Biochemist: The target is a JAB domain-containing protein from Bacillales: MIPIVRVTLKPENYIMQNENYIFGCEEAAPIFIEEISECAREVISMICLNAQNEILNYSVISLGKVDKVSVDYNVLLTTALLSCAKFIIIGHNHPSNNLKPSQVDIDTTKNIGKLCKIVDVELLDSLIVTPEKKWLSIRSYIKNKGDKFNV

The starting binder is a nanobody, numbered sequentially along its chain: QVQLVESGGGLAKPGGSLRLSCVATGTTNTIKIMGWYRQAPGKDRELVAEIRKGARGKYADSVKGRFTISRDDAKNAVYLQMSDLKSEDTAVYYCNIVVVRNLRELNDHDSYWGQGTRVTVSS

Co-folded model of the target and the binder:
């Protein structure tokens, strides 16, 4: 007996907000701030967007240790592909209120970008959020240091 | 070239109404934000109302409950319905839009301004 299958996403909960599109970091950052900025441990989450930058969903990708970011690439890629996402934005919190990205944050962002590109998904940015409700764009940070975001 | 054509200004009495219109031409790109600013003589230009694609309008405190902003993306148009007009509303009203240059680049936008339309509220 051979099973016939269909793979789908099931919503667990809903975020209440009025904006449906993300064209700038100022639309994405409040979502990450509301959902993860006050978490005691580092959390990595993702917004999936279609080709018109309309929000498809929000999901938690990884729970990390306080001093490390650990990305579950399988969860990230599976979620993005099942969402039929064209674009993604990732975010994580720094419980310390320190906005400065670590080298691990930068390397992780670049690795996610490379993996997404292989499967025709584009990482638009990676945001850091803090309990003080501040945020930083890793894309802008990398560009200000003269480096490339999309590798 | 992107052009903004404003209309609907003019003279009104206190308590009256006007409807401002602004139509953007010369772009097929997504318009992220459409809005209205005003500048009274001797004052700085101030935001009156703005509306983001897919969102509700936001308003300056001085016009809440009296003005309504709306947009029609099929026409690339933004409207400001002004009701219960006061002498303090006398100003030149400017249409502003923020146009997305590249959907693949967050914050890659251009801002454009209209020439302004004068609104005068007097007895």
């Amino acid at each position: 007996m051979i099973p016939i299958v269909r793979v789908t996403l099931k919503p667990e909960n809903y975020i209440m907000q009025n904006e449906n599109y993300i064209f700038g970091c100022e639309e994405a950052a409040p979502i990450f701030i509301e959902e993860i900025s006050e978490c005691a441990r580092e959390v990595i989450s993702m917004i999936c967007l279609n080709a018109q930058n309309e929000i498809l969903n929000y999901s938690v990708i990884s729970l990390g240790k306080v001093d490390k970011v650990s990305v579950d690439y399988n969860v990230l890629l599976t979620t993005a592909l099942l969402s039929c996402a064209k674009f993604i934005i990732i975010g994580h919190n720094h419980p310390s209120n320190n906005l400065k990205p670590s080298q691990v944050d930068i390397d992780t962002t670049k690795n996610i970008g490379k993996l997404c590109k292989i499967v025709d998904v584009e990482l638009l940015d990676s945001l850091i959020v803090t309990p003080e409700k501040k945020w930083l764009s890793i894309r802008s940070y990398i560009k200000n240091k003269g480096d490339k975001f999309n590798v | 070239q992107v052009q903004l054509v404003e209309s609907g200004g003019g003279l009104a009495k206190p308590g009256g109404s006007l409807r401002l219109s602004c139509v953007a031409t010369g772009t097929t790109n997504t318009i992220k934000i459409m809005g209205w600013y005003r500048q009274a003589p001797g004052k700085d230009r101030e935001l009156v109302a703005e509306i983001r694609k897919g969102a509700r309008g936001k308003y300056a405190d001085s016009v809440k409950g009296r003005f309504t902003i709306s947009r029609d993306d099929a026409k690339n148009a933004v409207y400001l319905q002004m009701s219960d007009l006061k002498s303090e509303d006398t100003a030149v009203y400017y249409c502003n839009i923020v146009v997305v240059r590249n959907l693949r680049e967050l914050n890659d936008h251009d801002s454009y301004w209209g020439q302004g339309t004068r609104v005068t509220v007097s007895s």

What does the site look like?

Structural biologist: Every structure and binding effect here is computed, not measured. The nanobody's T30 and K32 in CDR1, K53 in CDR2, and V100, L103 and L106 in CDR3 surround F23, on a target loop. Binder K32 and R52 pair with the target's helical E26 and E27, while CDR3 reaches target strand residues F87 and I89.

Biochemist: Is binding lower or higher after T30->L + K53->E + L106->S?

Structural biologist: Far lower, by prediction, so the starting design remains our baseline. All three original side chains touch target F23; K53 also meets target Y21, and L106 meets target G24, I89 and L124. The variant has no reliable placement. Serine may forfeit hydrophobic packing, and glutamate may be repelled by this acidic site, but the effects cannot be separated.

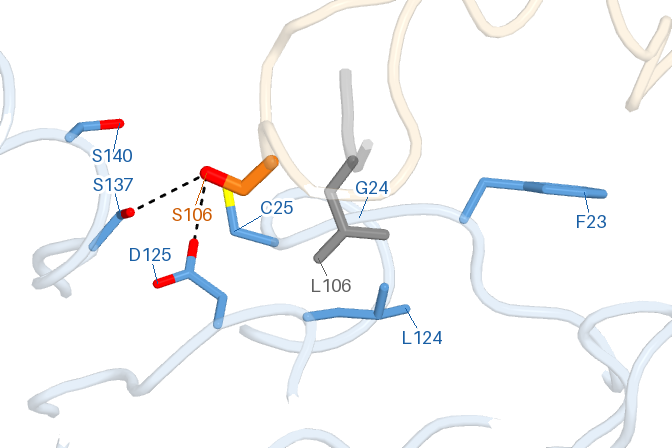
L106->S, with the old side chain gray, the new one orange and target residues, including F23, G24 and L124, blue. These views use one predicted model apiece and draw its polar contacts as dashes; the discussion ignores those that don't recur across predictions.

Biochemist: Is L103->P worth making?

Structural biologist: Not for binding; essentially no change is expected, and the baseline stays. Leucine rests against target F23 and N53, with a backbone hydrogen bond to N53. Proline only grazes target N53 and L124. New contacts from binder A55 and R56 to target N18 may compensate.

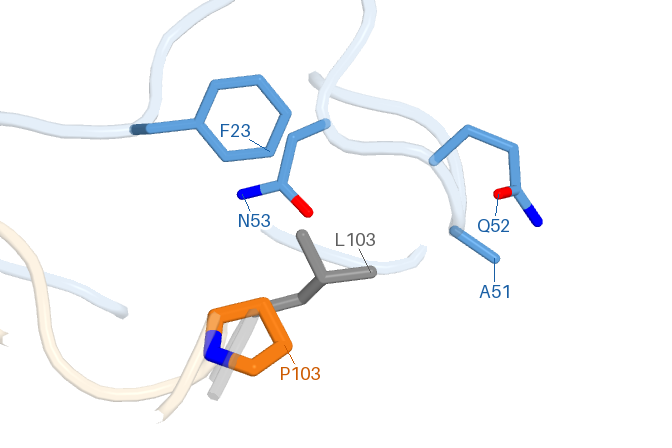
L103->P beside target F23, A51, Q52 and N53.

Biochemist: Does the K32->R variant bind less or more avidly than the baseline?

Structural biologist: More avidly in the prediction, so it becomes the baseline. Arginine keeps lysine's contact with target F23 and its salt bridges to E26 and E27. Binder R56 gains a backbone hydrogen bond to target N18, and binder L106 reaches target I22. Arginine's broader charged group may seat the loops better.

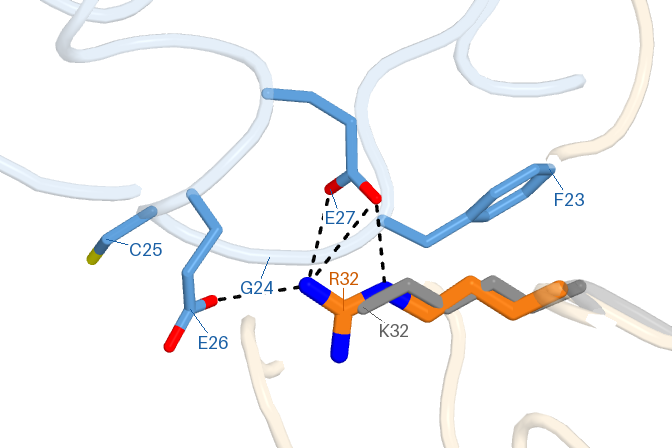
K32->R with target F23, E26 and E27.

Biochemist: Claim: V100->L improves on the baseline. Agree or disagree?

Structural biologist: Disagree; predicted binding is far worse, and valine stays. It sits against target F23, whereas the leucine variant cannot be placed with confidence. Perhaps the space beside that ring is too tight for a longer side chain.

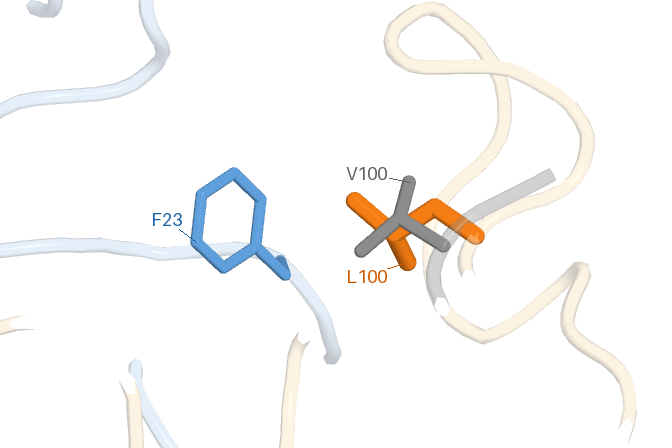
V100->L next to target F23.

Biochemist: Does K58->R, in CDR2, lower or raise binding?

Structural biologist: Neither; it is computed to be about the same, so lysine is kept. Lysine only brushes target N18 and E19, and arginine finds no lasting partner. A charge-preserving swap at the rim plausibly has little to alter.

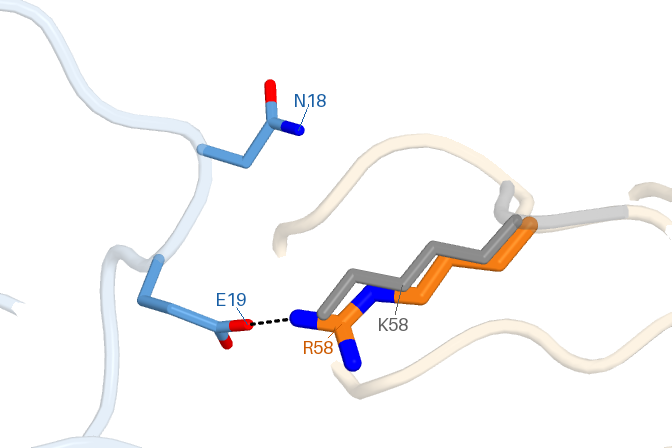
K58->R near target N18 and E19.

Biochemist: What about R32->Q? Worth it?

Structural biologist: Probably not; binding is predicted to fall sharply, and the baseline holds. Neutral glutamine cannot reproduce arginine's salt bridges to target E26 and E27. That may matter in this background, but without a dependable model of the variant complex, it does not prove that charge is indispensable here.

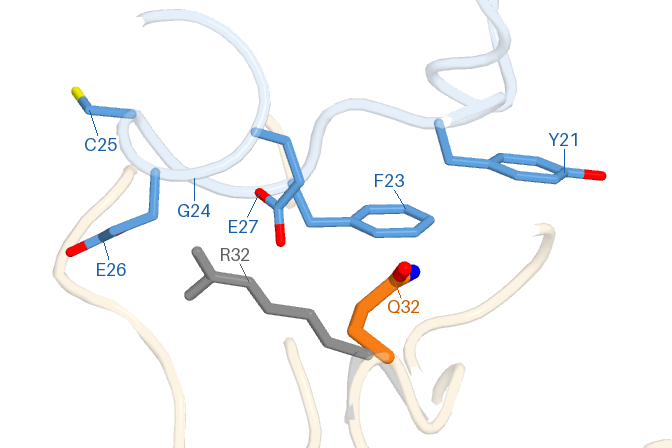
R32->Q laid onto the earlier design's pose, with target F23, E26 and E27.

Biochemist: Would T30->F bind less or more avidly?

Structural biologist: About equally, as modelled, so threonine stays. Phenylalanine retains the contact with target F23 and adds target Q52, while binder R56 loses its backbone hydrogen bond to target N18. There seems to be room for a ring, but no net reward.

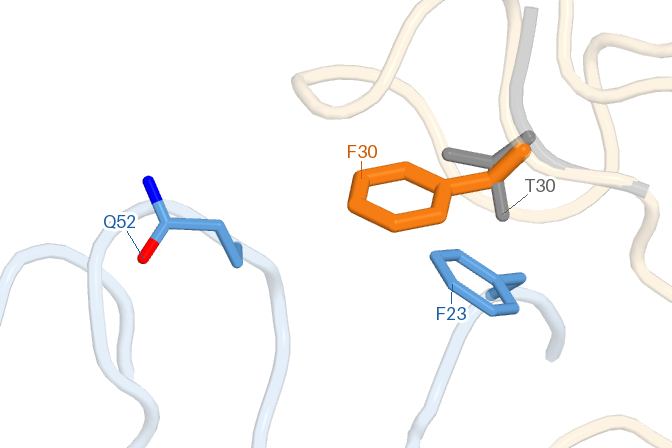
T30->F with target F23 and Q52.

Biochemist: Suppose I claim that G54->L + R104->S makes a better binder.

Structural biologist: I disagree; it is predicted to bind worse, and neither mutation is kept. In CDR2, L54 preserves glycine's backbone hydrogen bond to target N20 and adds packing against N20 and Y21. In CDR3, S104 still touches target F87 but loses the salt bridge to target E122. Binder E105 also loses its bridge to target R139, and binder L106 its contact with target I89. The CDR3 losses may outweigh the added packing, though this trial isolates neither mutation.

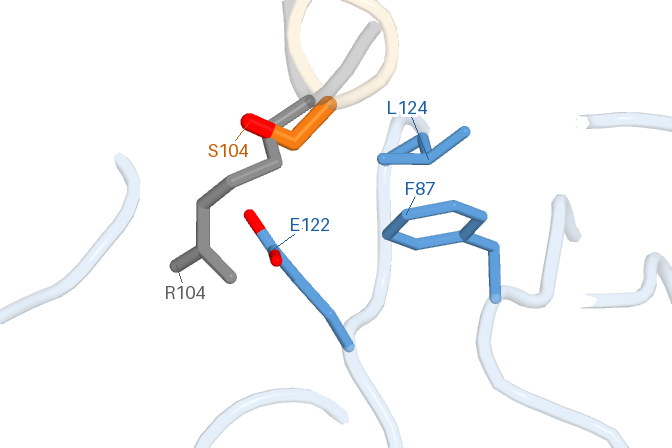
R104->S beside target F87, E122 and L124.

Biochemist: Is binding lower or higher with R32->S + R56->L + L103->R?

Structural biologist: Higher, by prediction, and all three enter the baseline. S32 keeps touching target F23 but gives up the salt bridges. L56 lies against target N18 without arginine's hydrogen bonds. R103 retains the packing and backbone hydrogen bond with target N53, but leaves F23. Binder N107 gains a hydrogen bond to target E26. These changes, mostly losses, do not explain the gain, but they show that position 32 can do without its charge in this combination.

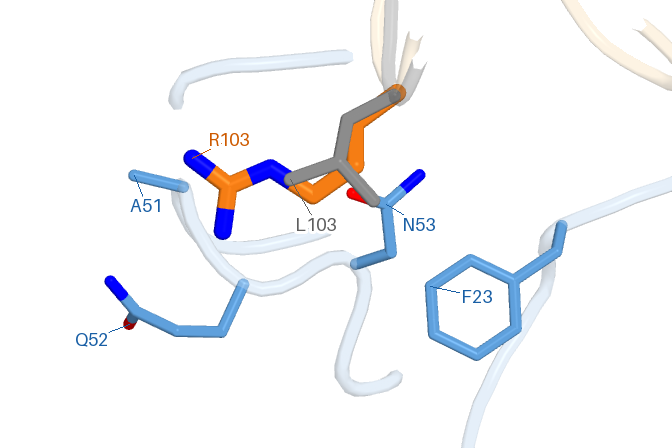
L103->R with target F23, A51, Q52 and N53.

Biochemist: Would R104->W be worthwhile?

Structural biologist: Probably not; a large drop in binding is predicted, so arginine stays. Tryptophan still lies against target F87 and E122, and removes a positive charge near target K86, but it cannot form the E122 salt bridge. Hydrogen bonds from binder R103 to target N53 and binder N107 to target E26 also go, as does binder L106's contact with target I22. Aromatic bulk apparently cannot replace the charge pair.

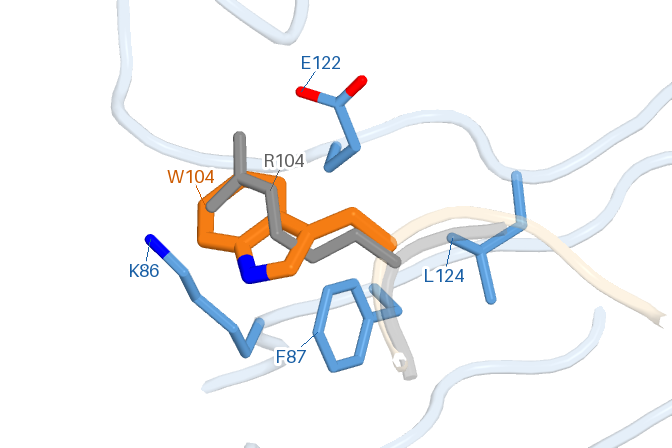
R104->W among target K86, F87, E122 and L124.

Biochemist: Does S32->R + R52->Y bind less or more avidly than the baseline?

Structural biologist: Far less avidly in the prediction, and the pair is dropped. In the baseline, S32 touches target F23 and R52 forms a salt bridge with target E27; the variant has no convincing bound arrangement. Since arginine has already been favorable at 32, I suspect the tyrosine, which removes a charge facing acidic residues, but it is not tested alone.

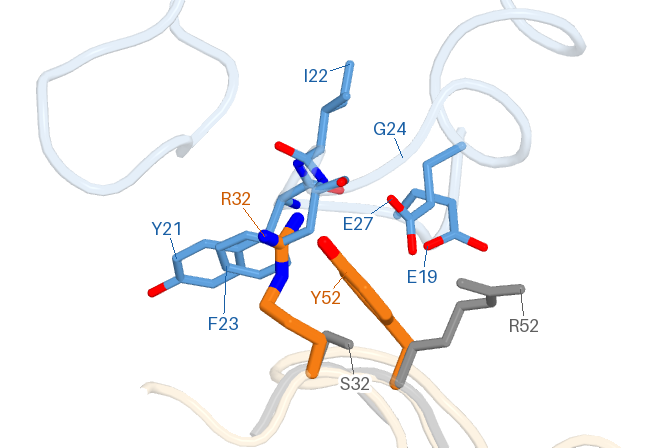
S32->R + R52->Y laid onto the earlier design's pose, with target E19, F23 and E27.

Biochemist: Claim: L106->M beats the baseline. Agree or disagree?

Structural biologist: Disagree; computed binding is worse, and the baseline is unchanged. Both side chains contact target I22, G24, C25, I89 and L124, but methionine trades F23 for D125. Binder R52 gains a salt bridge to target E19, while binder N107 loses its hydrogen bond to target E26. In this background, the losses may count for more.

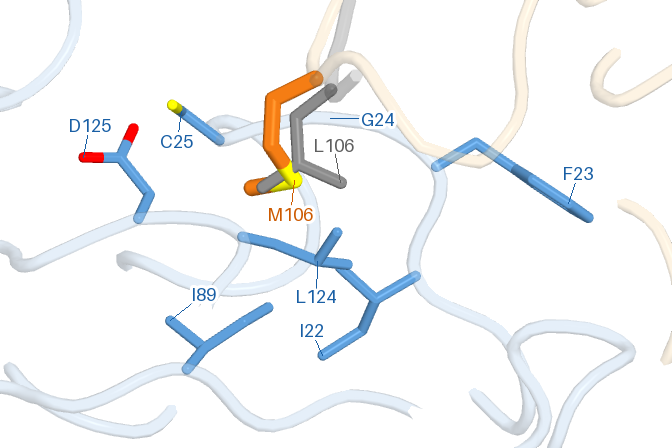
L106->M amid target I22, F23, I89, L124 and D125.

Biochemist: Is binding lower or higher after R104->A?

Structural biologist: Lower, as modelled, so arginine is retained. The contacts with target F87 and E122 disappear, and alanine instead meets target L9 and P11, suggesting a shifted pose. Packing of binder R52 on target E27 and binder L106 on target I89 is lost too. Like serine and tryptophan, alanine lacks the charge that may anchor this loop to E122.

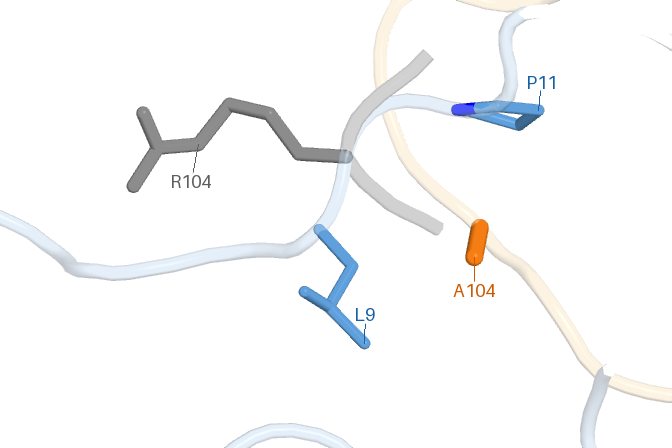
R104->A, with the old binder laid onto the new pose, near target L9 and P11.

Biochemist: Is N107->D, in CDR3, worth it?

Structural biologist: Probably, yes. A gain in binding is predicted, making this the baseline. Like asparagine, aspartate pairs backbone to backbone with target F23, touches G24 and hydrogen-bonds to the backbone of C25. The hydrogen bond to target E26 goes, as do binder L106's contacts with target I22 and C25. A carboxylate may accept a stronger hydrogen bond from the backbone where the target helix begins, though the contacts alone do not show why it helps.

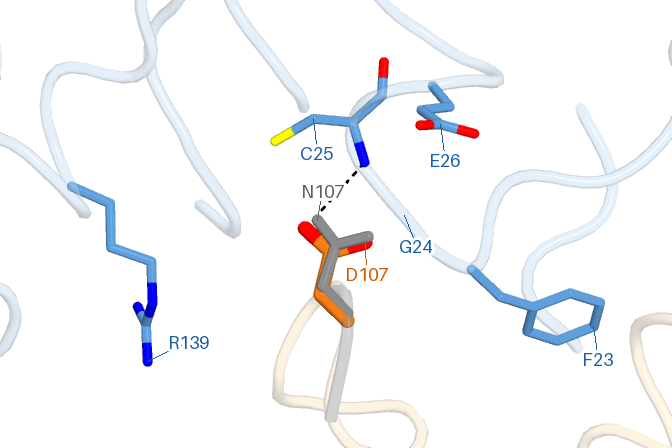
N107->D with target F23, G24, C25, E26 and R139.

Biochemist: Would R52->K bind less or more avidly?

Structural biologist: About equally, by prediction, and arginine stays. Its salt bridges to target E26 and E27 become lysine's bridges to target E19 and E27. This acidic patch appears to accept either positive side chain.

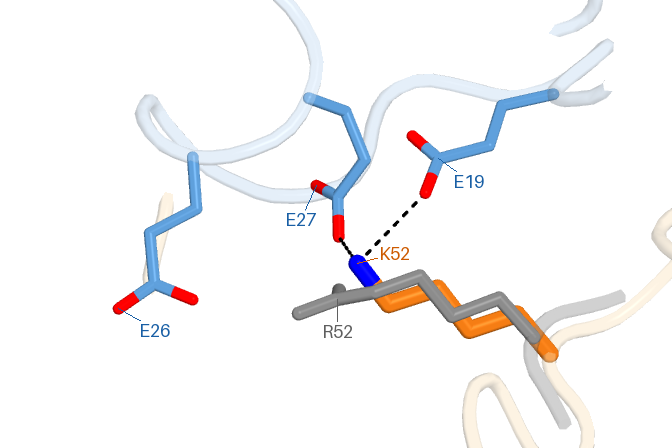
R52->K near target E19, E26 and E27.

Biochemist: Claim: S32->R + L106->M is a better binder than the baseline. Do you agree?

Structural biologist: I agree; it is predicted to bind better, and both are carried forward. R32 keeps the contact with target F23 and adds a salt bridge to E27. M106 leaves target F23, retains G24, I89 and L124, and adds I22, C25 and D125. Binder R104 loses packing against target E122 but keeps the salt bridge. Methionine alone was unfavorable earlier, so either arginine outweighs its cost or the new surroundings, including binder D107, suit it better.

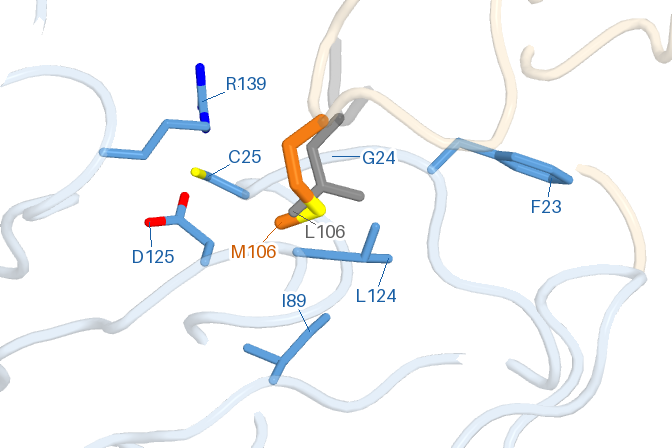
L106->M with target F23, C25, I89, L124 and D125.

Biochemist: Does D107->F lower or raise binding?

Structural biologist: It lowers predicted binding greatly, so aspartate stays. No trustworthy pose emerges. Phenylalanine's side chain cannot hydrogen-bond to the backbone of target C25, and its bulk may disrupt the neighboring backbone pairing with target F23.

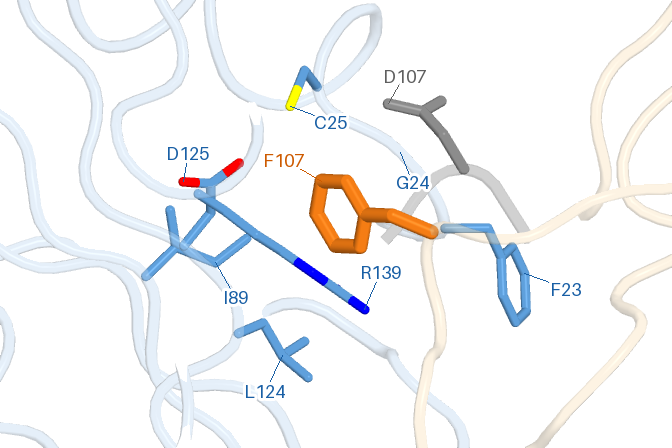
D107->F beside target F23, G24 and C25.

Biochemist: Which design is best overall?

Structural biologist: The one carrying K32->R + R56->L + L103->R + L106->M + N107->D. Its interface is confidently modelled, and it is predicted to bind far better than the start: QVQLVESGGGLAKPGGSLRLSCVATGTTNTIRIMGWYRQAPGKDRELVAEIRKGALGKYADSVKGRFTISRDDAKNAVYLQMSDLKSEDTAVYYCNIVVVRNRREMDDHDSYWGQGTRVTVSS

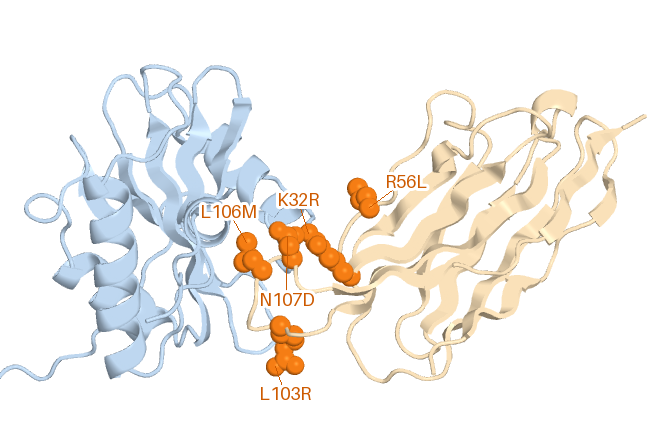
The whole final complex, with the target pale blue, the binder pale orange and side chains that differ from the start as orange spheres.

Biochemist: What does this target want from a binder?

Structural biologist: The predictions favor close packing around target F23, supplied by binder T30, R32, K53 and V100, with a hydrophobic residue at 106 against target I89 and L124. Whether leucine or methionine serves better there may depend on context. At 107, they favor a small hydrogen-bond acceptor for the target's C25 backbone, preferably aspartate.

They also favor positive charges facing the target's glutamates: arginine at binder 104 for E122, and arginine or lysine at 52 for E27. Arginine suits 32, although serine works in one combination. Binder L56 and R103 touch target N18 and N53 respectively, but their individual value is unresolved, while 30 and 58 tolerate some change.

The predictions argue against leucine at 100, glutamine at 32, phenylalanine at 107 and uncharged replacements at 104. Tyrosine at 52, glutamate at 53 and serine at 106 are also suspect, though each appears only alongside other mutations.